The target is a DUF488 domain-containing protein from Betaproteobacteria.

Target sequence: MDAKIRLLPVSEYRPGLENVFLIEENWPKDLPRQALDAAHWLKSVAPAPGLLDWLRQDERHWPTFCEVYWADLAANPQRWWPLWKASRRGGLVLLHAGGGDKLPAQALAQFLGDKLDEIERIEAGELASPVCYRALLDH

Starting binder sequence: DEYLRELPKKHVDFLRFLARVERYMYRKAEERGGERPEREKERARGIYAELVPYALREYAEKVEDHLRENN

Predicted complex (target, then binder):
């Protein structure tokens, strides 16, 4: 079973992986610059730096961090549209530099997974939620 | 200095970010028009109200530390 969206730390990156996107604001020092095309570096999906700093002060901030981050993503679909399109092909890999728990990449993956599930159900005729579906398609 | 000039810009950018998110959440609460739109609006205001003092306090502390270290 292949997960639709996979998180991969940069330390585990191997050449030859397909459908890989770097979701960090800054290019990690331990990732060769030729590892990814520029189109696969989506730095605009990274959380606002101040929000990330706030999360790192106390991991109990995680639920509110996610809510704010998800609202920002939803307000700006152009930032993650390439990820959404890539995830529909299956096997999307989100390459990240973080370690430990409460990673922004986890929040992004959950956001994208929720959007994929919503669209799949609408396309299968299981849901009638044209506002959400049309917002994704109209952007 | 460059440090002091960059601090205000970074914090202004974060405050603008928070205002944009709060406005977006508030608008979405209105558009949904569900049984509890006022509760969702209050949540949006609460998030903004929680994070703005943090942003201002971080700015003030960084300026104070910088001035103390350079005096």
């Amino acid at each position: 079973m292949d997960a639709k969206i996979r998180l991969l730390p940069v330390s585990e990156y191997r050449p030859g992986l397909e459908n890989v996107f770097l979701i960090e604001e800054n290019w990690p020092k331990d990732l060769p610059r030729q590892a990814l095309d520029a189109a696969h570096w989506l730095k605009s999906v990274a959380p606002a730096p101040g929000l990330l700093d706030w999360l790192r002060q106390d991991e109990r901030h995680w639920p509110t961090f996610c809510e704010v981050y998800w609202a920002d993503l939803a307000a700006n679909p152009q930032r993650w549209w390439p990820l959404w399109k890539a995830s529909r092909r299956g096997g999307l890999v989100l390459l990240h530099a973080g370690g430990g728990d409460k990673l922004p990449a986890q929040a992004l993956a959950q956001f994208l997974g929720d959007k994929l599930d919503e669209i799949e159900r609408i396309e299968a005729g299981e849901l009638a939620s044209p506002v959400c579906y049309r917002a994704l398609l109209d952007h | 200095d460059e440090y002091l000039r960059e601090l205000p810009k970074k914090h202004v950018d974060f405050l603008r970010f928070l205002a944009r998110v709060e406005r977006y959440m508030y608008r979405k609460a209105e558009e949904r028009g569900g049984e509890r739109p006022e509760r969702e609006k209050e949540r949006a205001r609460g998030i903004y109200a929680e994070l703005v003092p943090y942003a201002l306090r971080e700015y003030a502390e960084k300026v104070e530390d910088h001035l103390r270290e350079n005096n």

All structures and binding effects described here are computed predictions, not measurements.

## Variant 1: R16Q

The R16Q variant is predicted to bind the target far more avidly than the starting design. Position 16 lies in binder helix 1, and neither arginine nor glutamine makes a lasting contact with the target there. The substitution removes a positive charge, which might act indirectly, but the contacts do not explain the gain. R16Q is carried forward as the baseline.

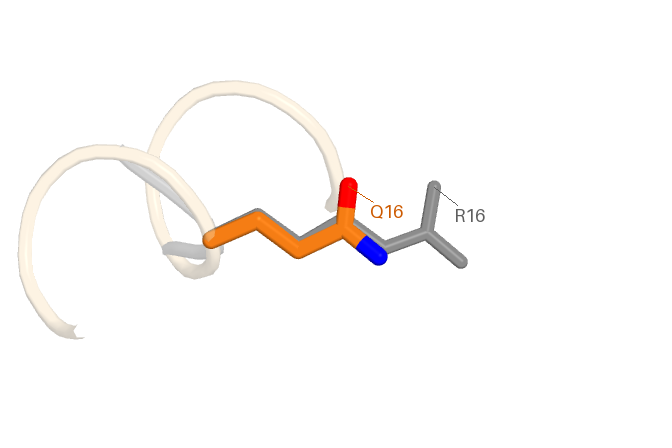
Binder substitution R16Q, with the old side chain in gray and the new one in orange; target residues, blue in close-ups, are too distant to appear here. Throughout, dashed lines are the polar contacts of just the one model drawn; the text counts only contacts that most of the models share.

## Variant 2: Y54W

Predicted affinity after Y54W stands above that of the baseline. In binder helix 2, the tyrosine rests against target W54 and Q57 and hydrogen-bonds to the backbone of target W54. The tryptophan still touches both residues, extends to target G50 and D53, and hydrogen-bonds to Q57 instead. Binder K62 also gains a salt bridge with target D53. The larger ring probably helps by covering more of this target helix. The baseline becomes R16Q+Y54W.

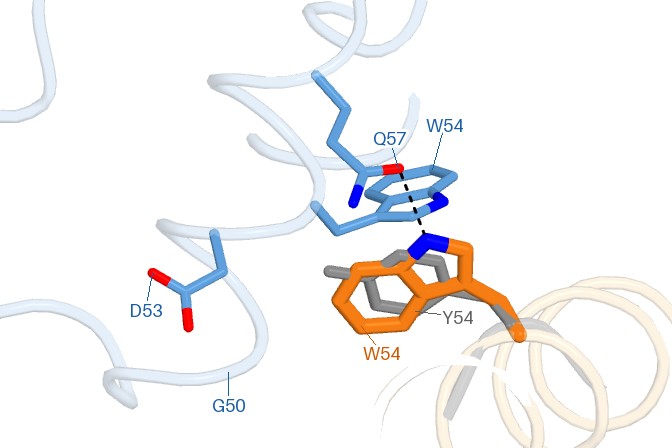
Binder substitution Y54W with target G50, D53, W54 and Q57.

## Variant 3: M25N

The prediction for M25N is a large setback. The methionine, in binder helix 1, lies against target E67 and A71, whereas asparagine only grazes A71. Binder R43 also loses its hydrogen bond to target T64. A short polar amide seems a poor replacement for a long nonpolar chain on this surface, and M25 is retained.

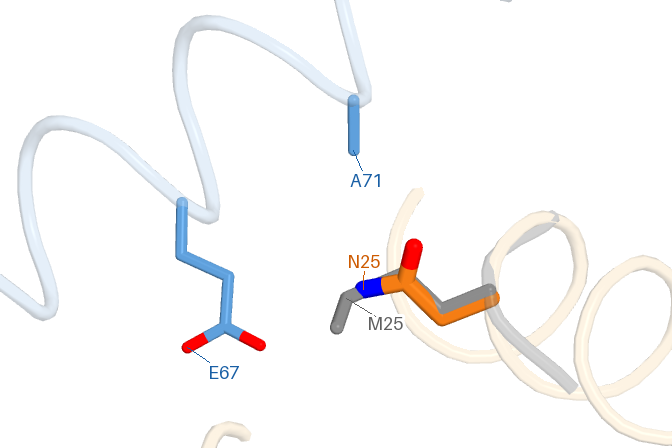
Binder substitution M25N with target E67 and A71.

## Variant 4: L51Y

Once L51Y is in the sequence, affinity is expected to be much lower than that of the baseline. The leucine, in binder helix 2, makes a nonpolar contact with target W54. The tyrosine cannot be placed reliably, so its contacts are unknown. One possibility is that its larger, hydroxyl-bearing ring does not fit the space that leucine fills. The binder keeps L51.

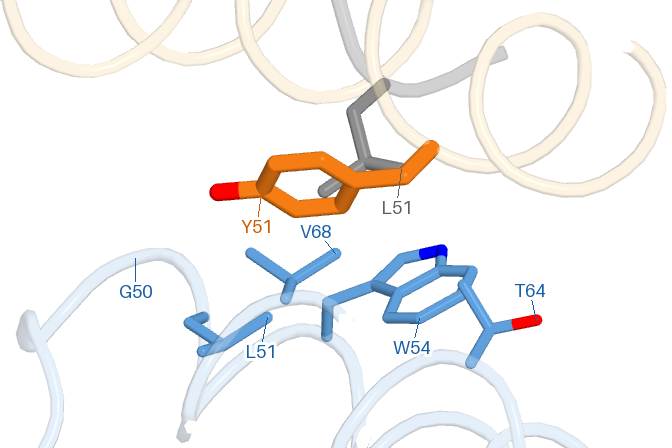
Binder substitution L51Y with target G50, L51, W54, T64 and V68.

## Variant 5: E50K

The E50K variant is predicted to bind less avidly than the baseline. Glutamate and lysine both lean on target W54 from binder helix 2, but with lysine, binder R43 loses its hydrogen bond to target T64 and binder I47 loses contact with target V68. The site may prefer an acidic side chain, with the charge reversal unsettling nearby contacts. E50 stays.

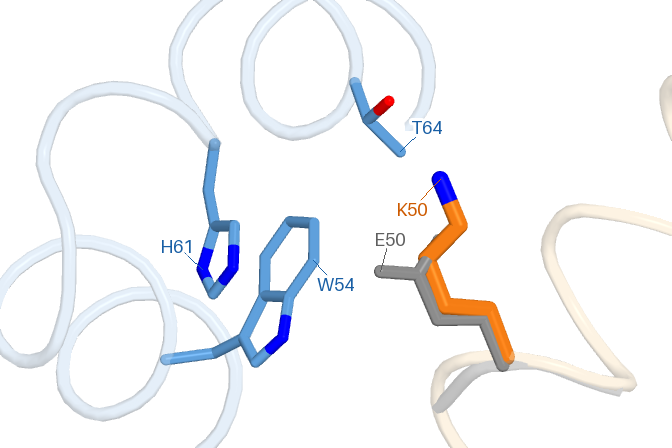
Binder substitution E50K with target W54, H61 and T64.

## Variant 6: M25I

Modelled affinity after M25I falls below that of the baseline. Isoleucine preserves methionine's contact with target A71 but does not reach target E67. The penalty is smaller than with asparagine, which suggests that nonpolar character helps here and that methionine's long, flexible chain fits better than a shorter, branched one. The substitution is not kept.

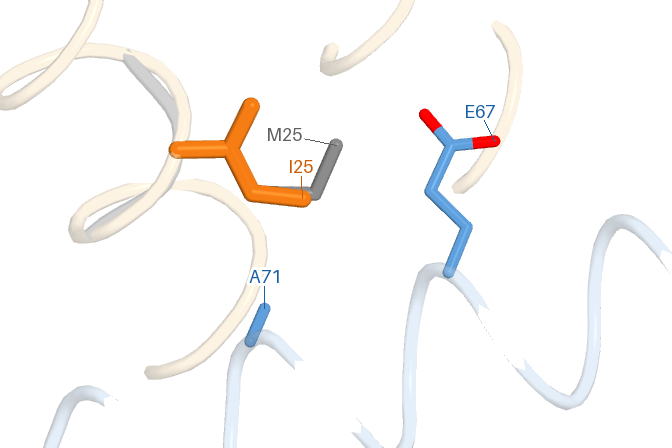
Binder substitution M25I with target E67 and A71.

## Variant 7: E58D

In the predictions, E58D amounts to a neutral change. The glutamate, in binder helix 2, hydrogen-bonds to target Q57. The shorter aspartate gives up that bond and sits near the like charge of target D53. Both changes look unfavorable, so the result suggests that these polar interactions count for little, perhaps because water competes with and screens them. The baseline keeps E58.

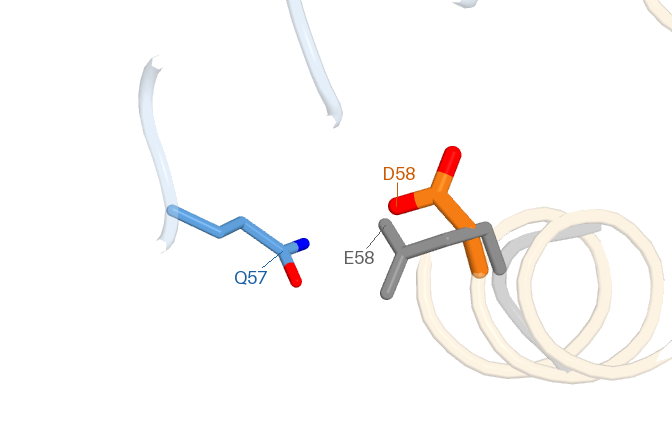
Binder substitution E58D with target Q57.

## Variant 8: R43N

With R43N in the sequence, computed affinity is far lower than that of the baseline. The arginine, in binder helix 2, lies along target E67, forms a salt bridge with it and hydrogen-bonds to target T64. Asparagine offers only a hydrogen bond to E67. Binder M25 also parts from target E67, and binder I47 from target V68. Arginine's charge and reach probably secure this region in a way that a short, neutral amide cannot. R43 is retained.

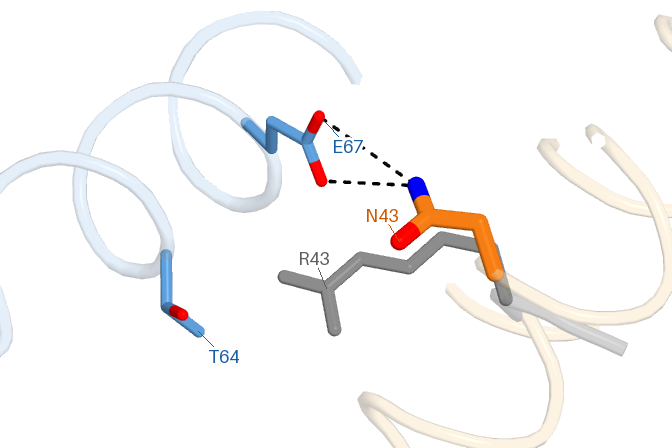
Binder substitution R43N with target T64 and E67.

## Variant 9: F14H

The F14H variant is expected to bind much less avidly than the baseline. The phenylalanine, in binder helix 1, covers target G50 and L51, while the placement of the histidine is uncertain. Glycine leaves room for a flat ring to approach the helix, and leucine provides a hydrophobic partner, so the smaller, more polar imidazole plausibly suits this patch poorly. F14 stays.

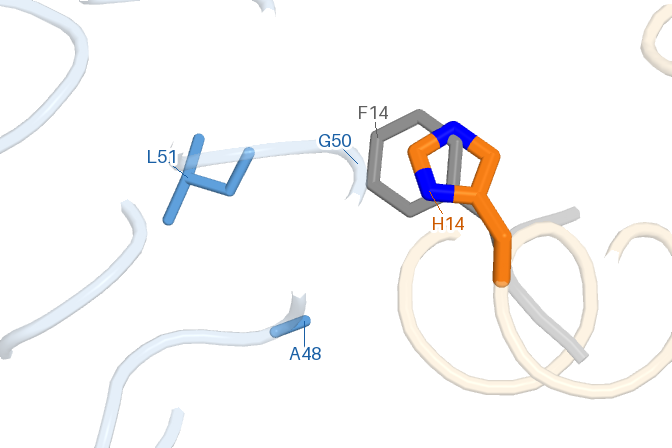
Binder substitution F14H with target A48, G50 and L51.

## Variant 10: W54T

Predicted affinity after W54T stands far below that of the baseline. The binder's tryptophan spans target G50, D53, W54 and Q57, whereas threonine touches only target W54. The hydrogen bond to target Q57 disappears, as does the salt bridge between binder K62 and target D53. A small polar side chain apparently cannot supply the coverage of a broad ring, and the tryptophan is kept.

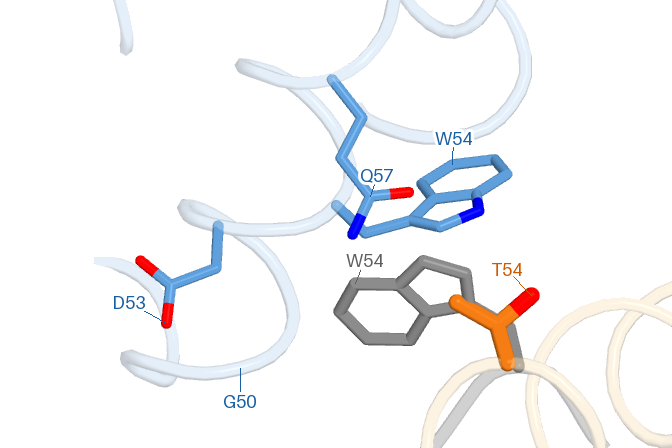
Binder substitution W54T with target G50, D53, W54 and Q57.

## Variant 11: K62R

The computed effect of K62R is neutral. From binder helix 2, arginine forms a salt bridge with target D53 just as lysine does, suggesting that either positive group serves. Binder M25 loses its contact with target E67 at no evident cost, so that contact alone may not explain the results at position 25. The baseline keeps K62.

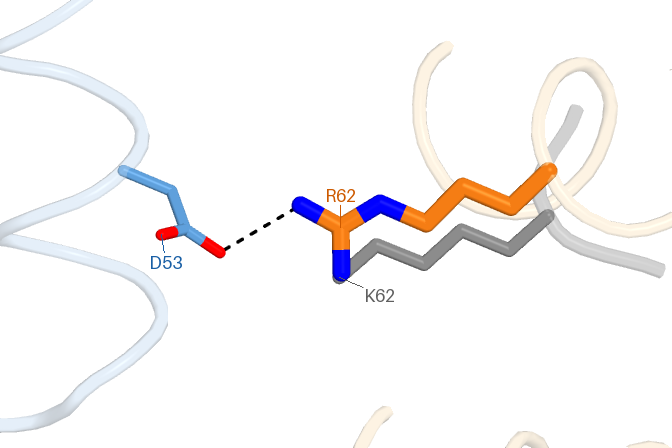
Binder substitution K62R with target D53.

## Variant 12: K62N

Once K62N is introduced, affinity is predicted to drop below that of the baseline. Lysine's salt bridge with target D53 is lost, and asparagine makes no persistent contact in its place. Together with the tolerance for arginine, this points to a benefit from a long, positively charged side chain that can reach D53. The substitution is not carried forward.

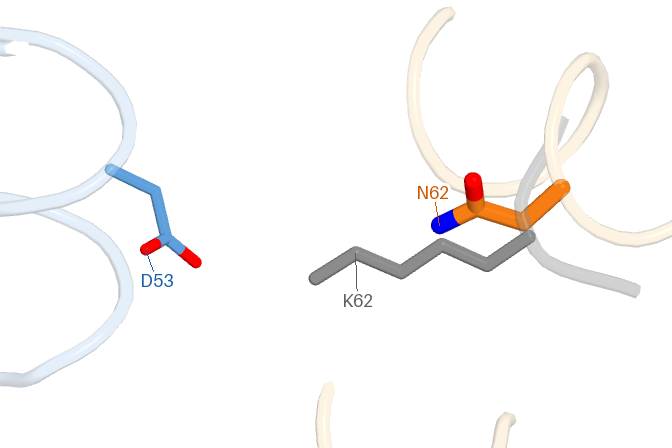
Binder substitution K62N with target D53.

## Variant 13: W54G

The W54G variant is modelled as binding far less avidly than the baseline. Glycine keeps none of the tryptophan's contacts with target G50, D53, W54 and Q57, and the salt bridge from binder K62 to target D53 is again absent. Loss of the ring is the likeliest cause, although glycine may also destabilize binder helix 2. The baseline is unchanged.

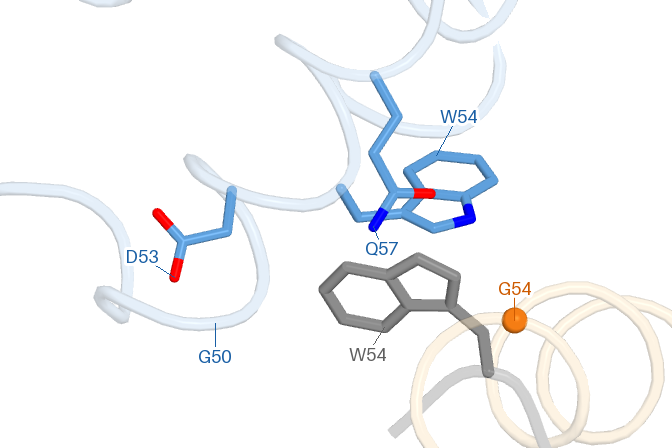
Binder substitution W54G with target G50, D53, W54 and Q57.

## Variant 14: W54V

Computed affinity after W54V lies far below that of the baseline. Like threonine, valine reaches only target W54 out of the patch that tryptophan covers, and binder K62 no longer pairs with target D53. Hydrophobicity alone therefore seems insufficient. The order of tryptophan, then tyrosine, with large losses for the small residues, suggests a need for a wide aromatic surface. Binder W54 is retained.

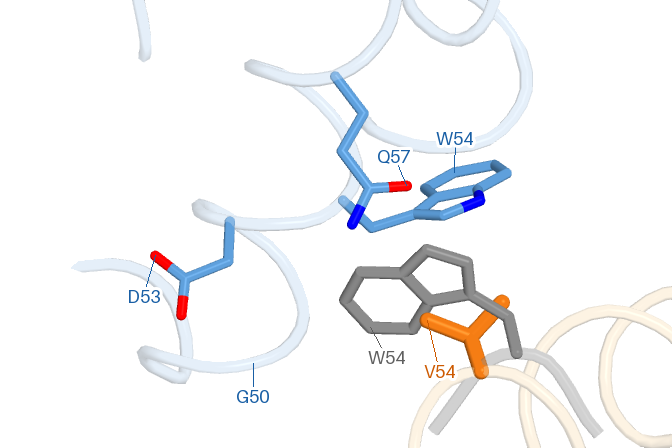
Binder substitution W54V with target G50, D53, W54 and Q57.

## Variant 15: Y24A

The prediction for Y24A is a neutral change. The tyrosine, in binder helix 1, lies across target A71, A74 and A75, while alanine only brushes A75. Binder M25 also loses contact with target E67. Despite its size, the ring appears to gain little from this alanine-rich surface, perhaps because the surface is too shallow to bury it. The baseline keeps Y24.

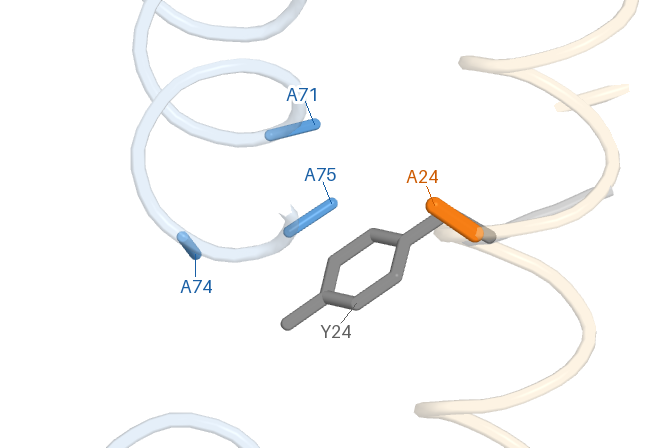
Binder substitution Y24A with target A71, A74 and A75.

## Variant 16: E50F

With E50F in place, affinity is expected to be lower than that of the baseline. Phenylalanine sits against target W54, as glutamate does, so the contacts do not account for the decline. Lysine and phenylalanine both remove the negative charge, which is consistent with a preference for an acidic residue but does not establish it. E50 is retained.

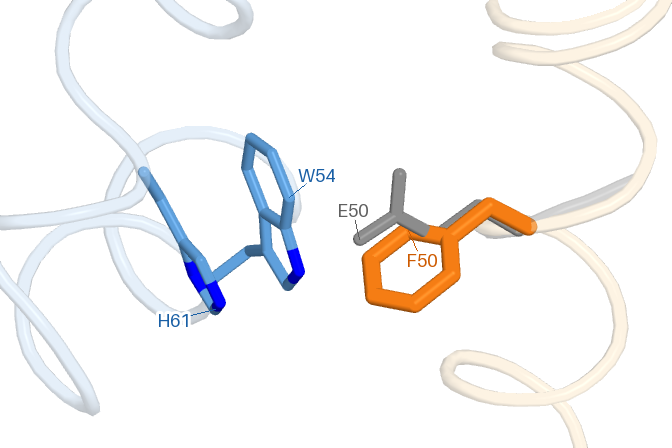
Binder substitution E50F with target W54 and H61.

## Final design and interface preferences

The best design is R16Q+Y54W, which is predicted to bind far more strongly than the starting design and has a confidently modelled interface.

Final binder sequence: DEYLRELPKKHVDFLQFLARVERYMYRKAEERGGERPEREKERARGIYAELVPWALREYAEKVEDHLRENN

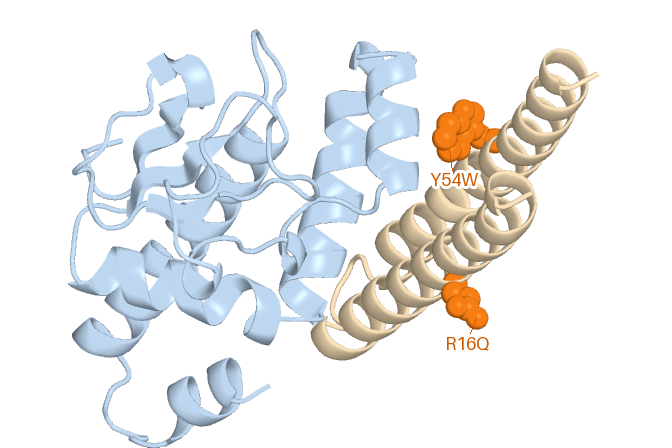
The final complex, with the target in pale blue, the binder in pale orange and the side chains introduced by R16Q+Y54W as orange spheres.

The predictions favor a binder that covers the target's helical face with nonpolar side chains and meets its acidic residues with positive charges. Binder position 54 does best with tryptophan, spread over target G50, D53, W54 and Q57. The preferred nonpolar support is binder F14 on target G50 and L51, binder L51 on target W54, and binder M25 on target E67 and A71. For charge pairing, the predictions favor arginine at binder position 43, facing target E67, and lysine or arginine at 62, facing target D53.

Glutamine is strongly favored over arginine at binder position 16, and glutamate is preferred to lysine or phenylalanine at 50, although the reasons remain unclear. Binder positions 24 and 58 tolerate alanine and aspartate, respectively. Binder F17, V21 and I47 add nonpolar contacts around target V68, but their importance is untested.

The changes to avoid in the binder, according to the predictions, are small residues at 54, histidine at 14, tyrosine at 51, shorter side chains at 25, and loss of the long, positively charged side chain at 43 or 62.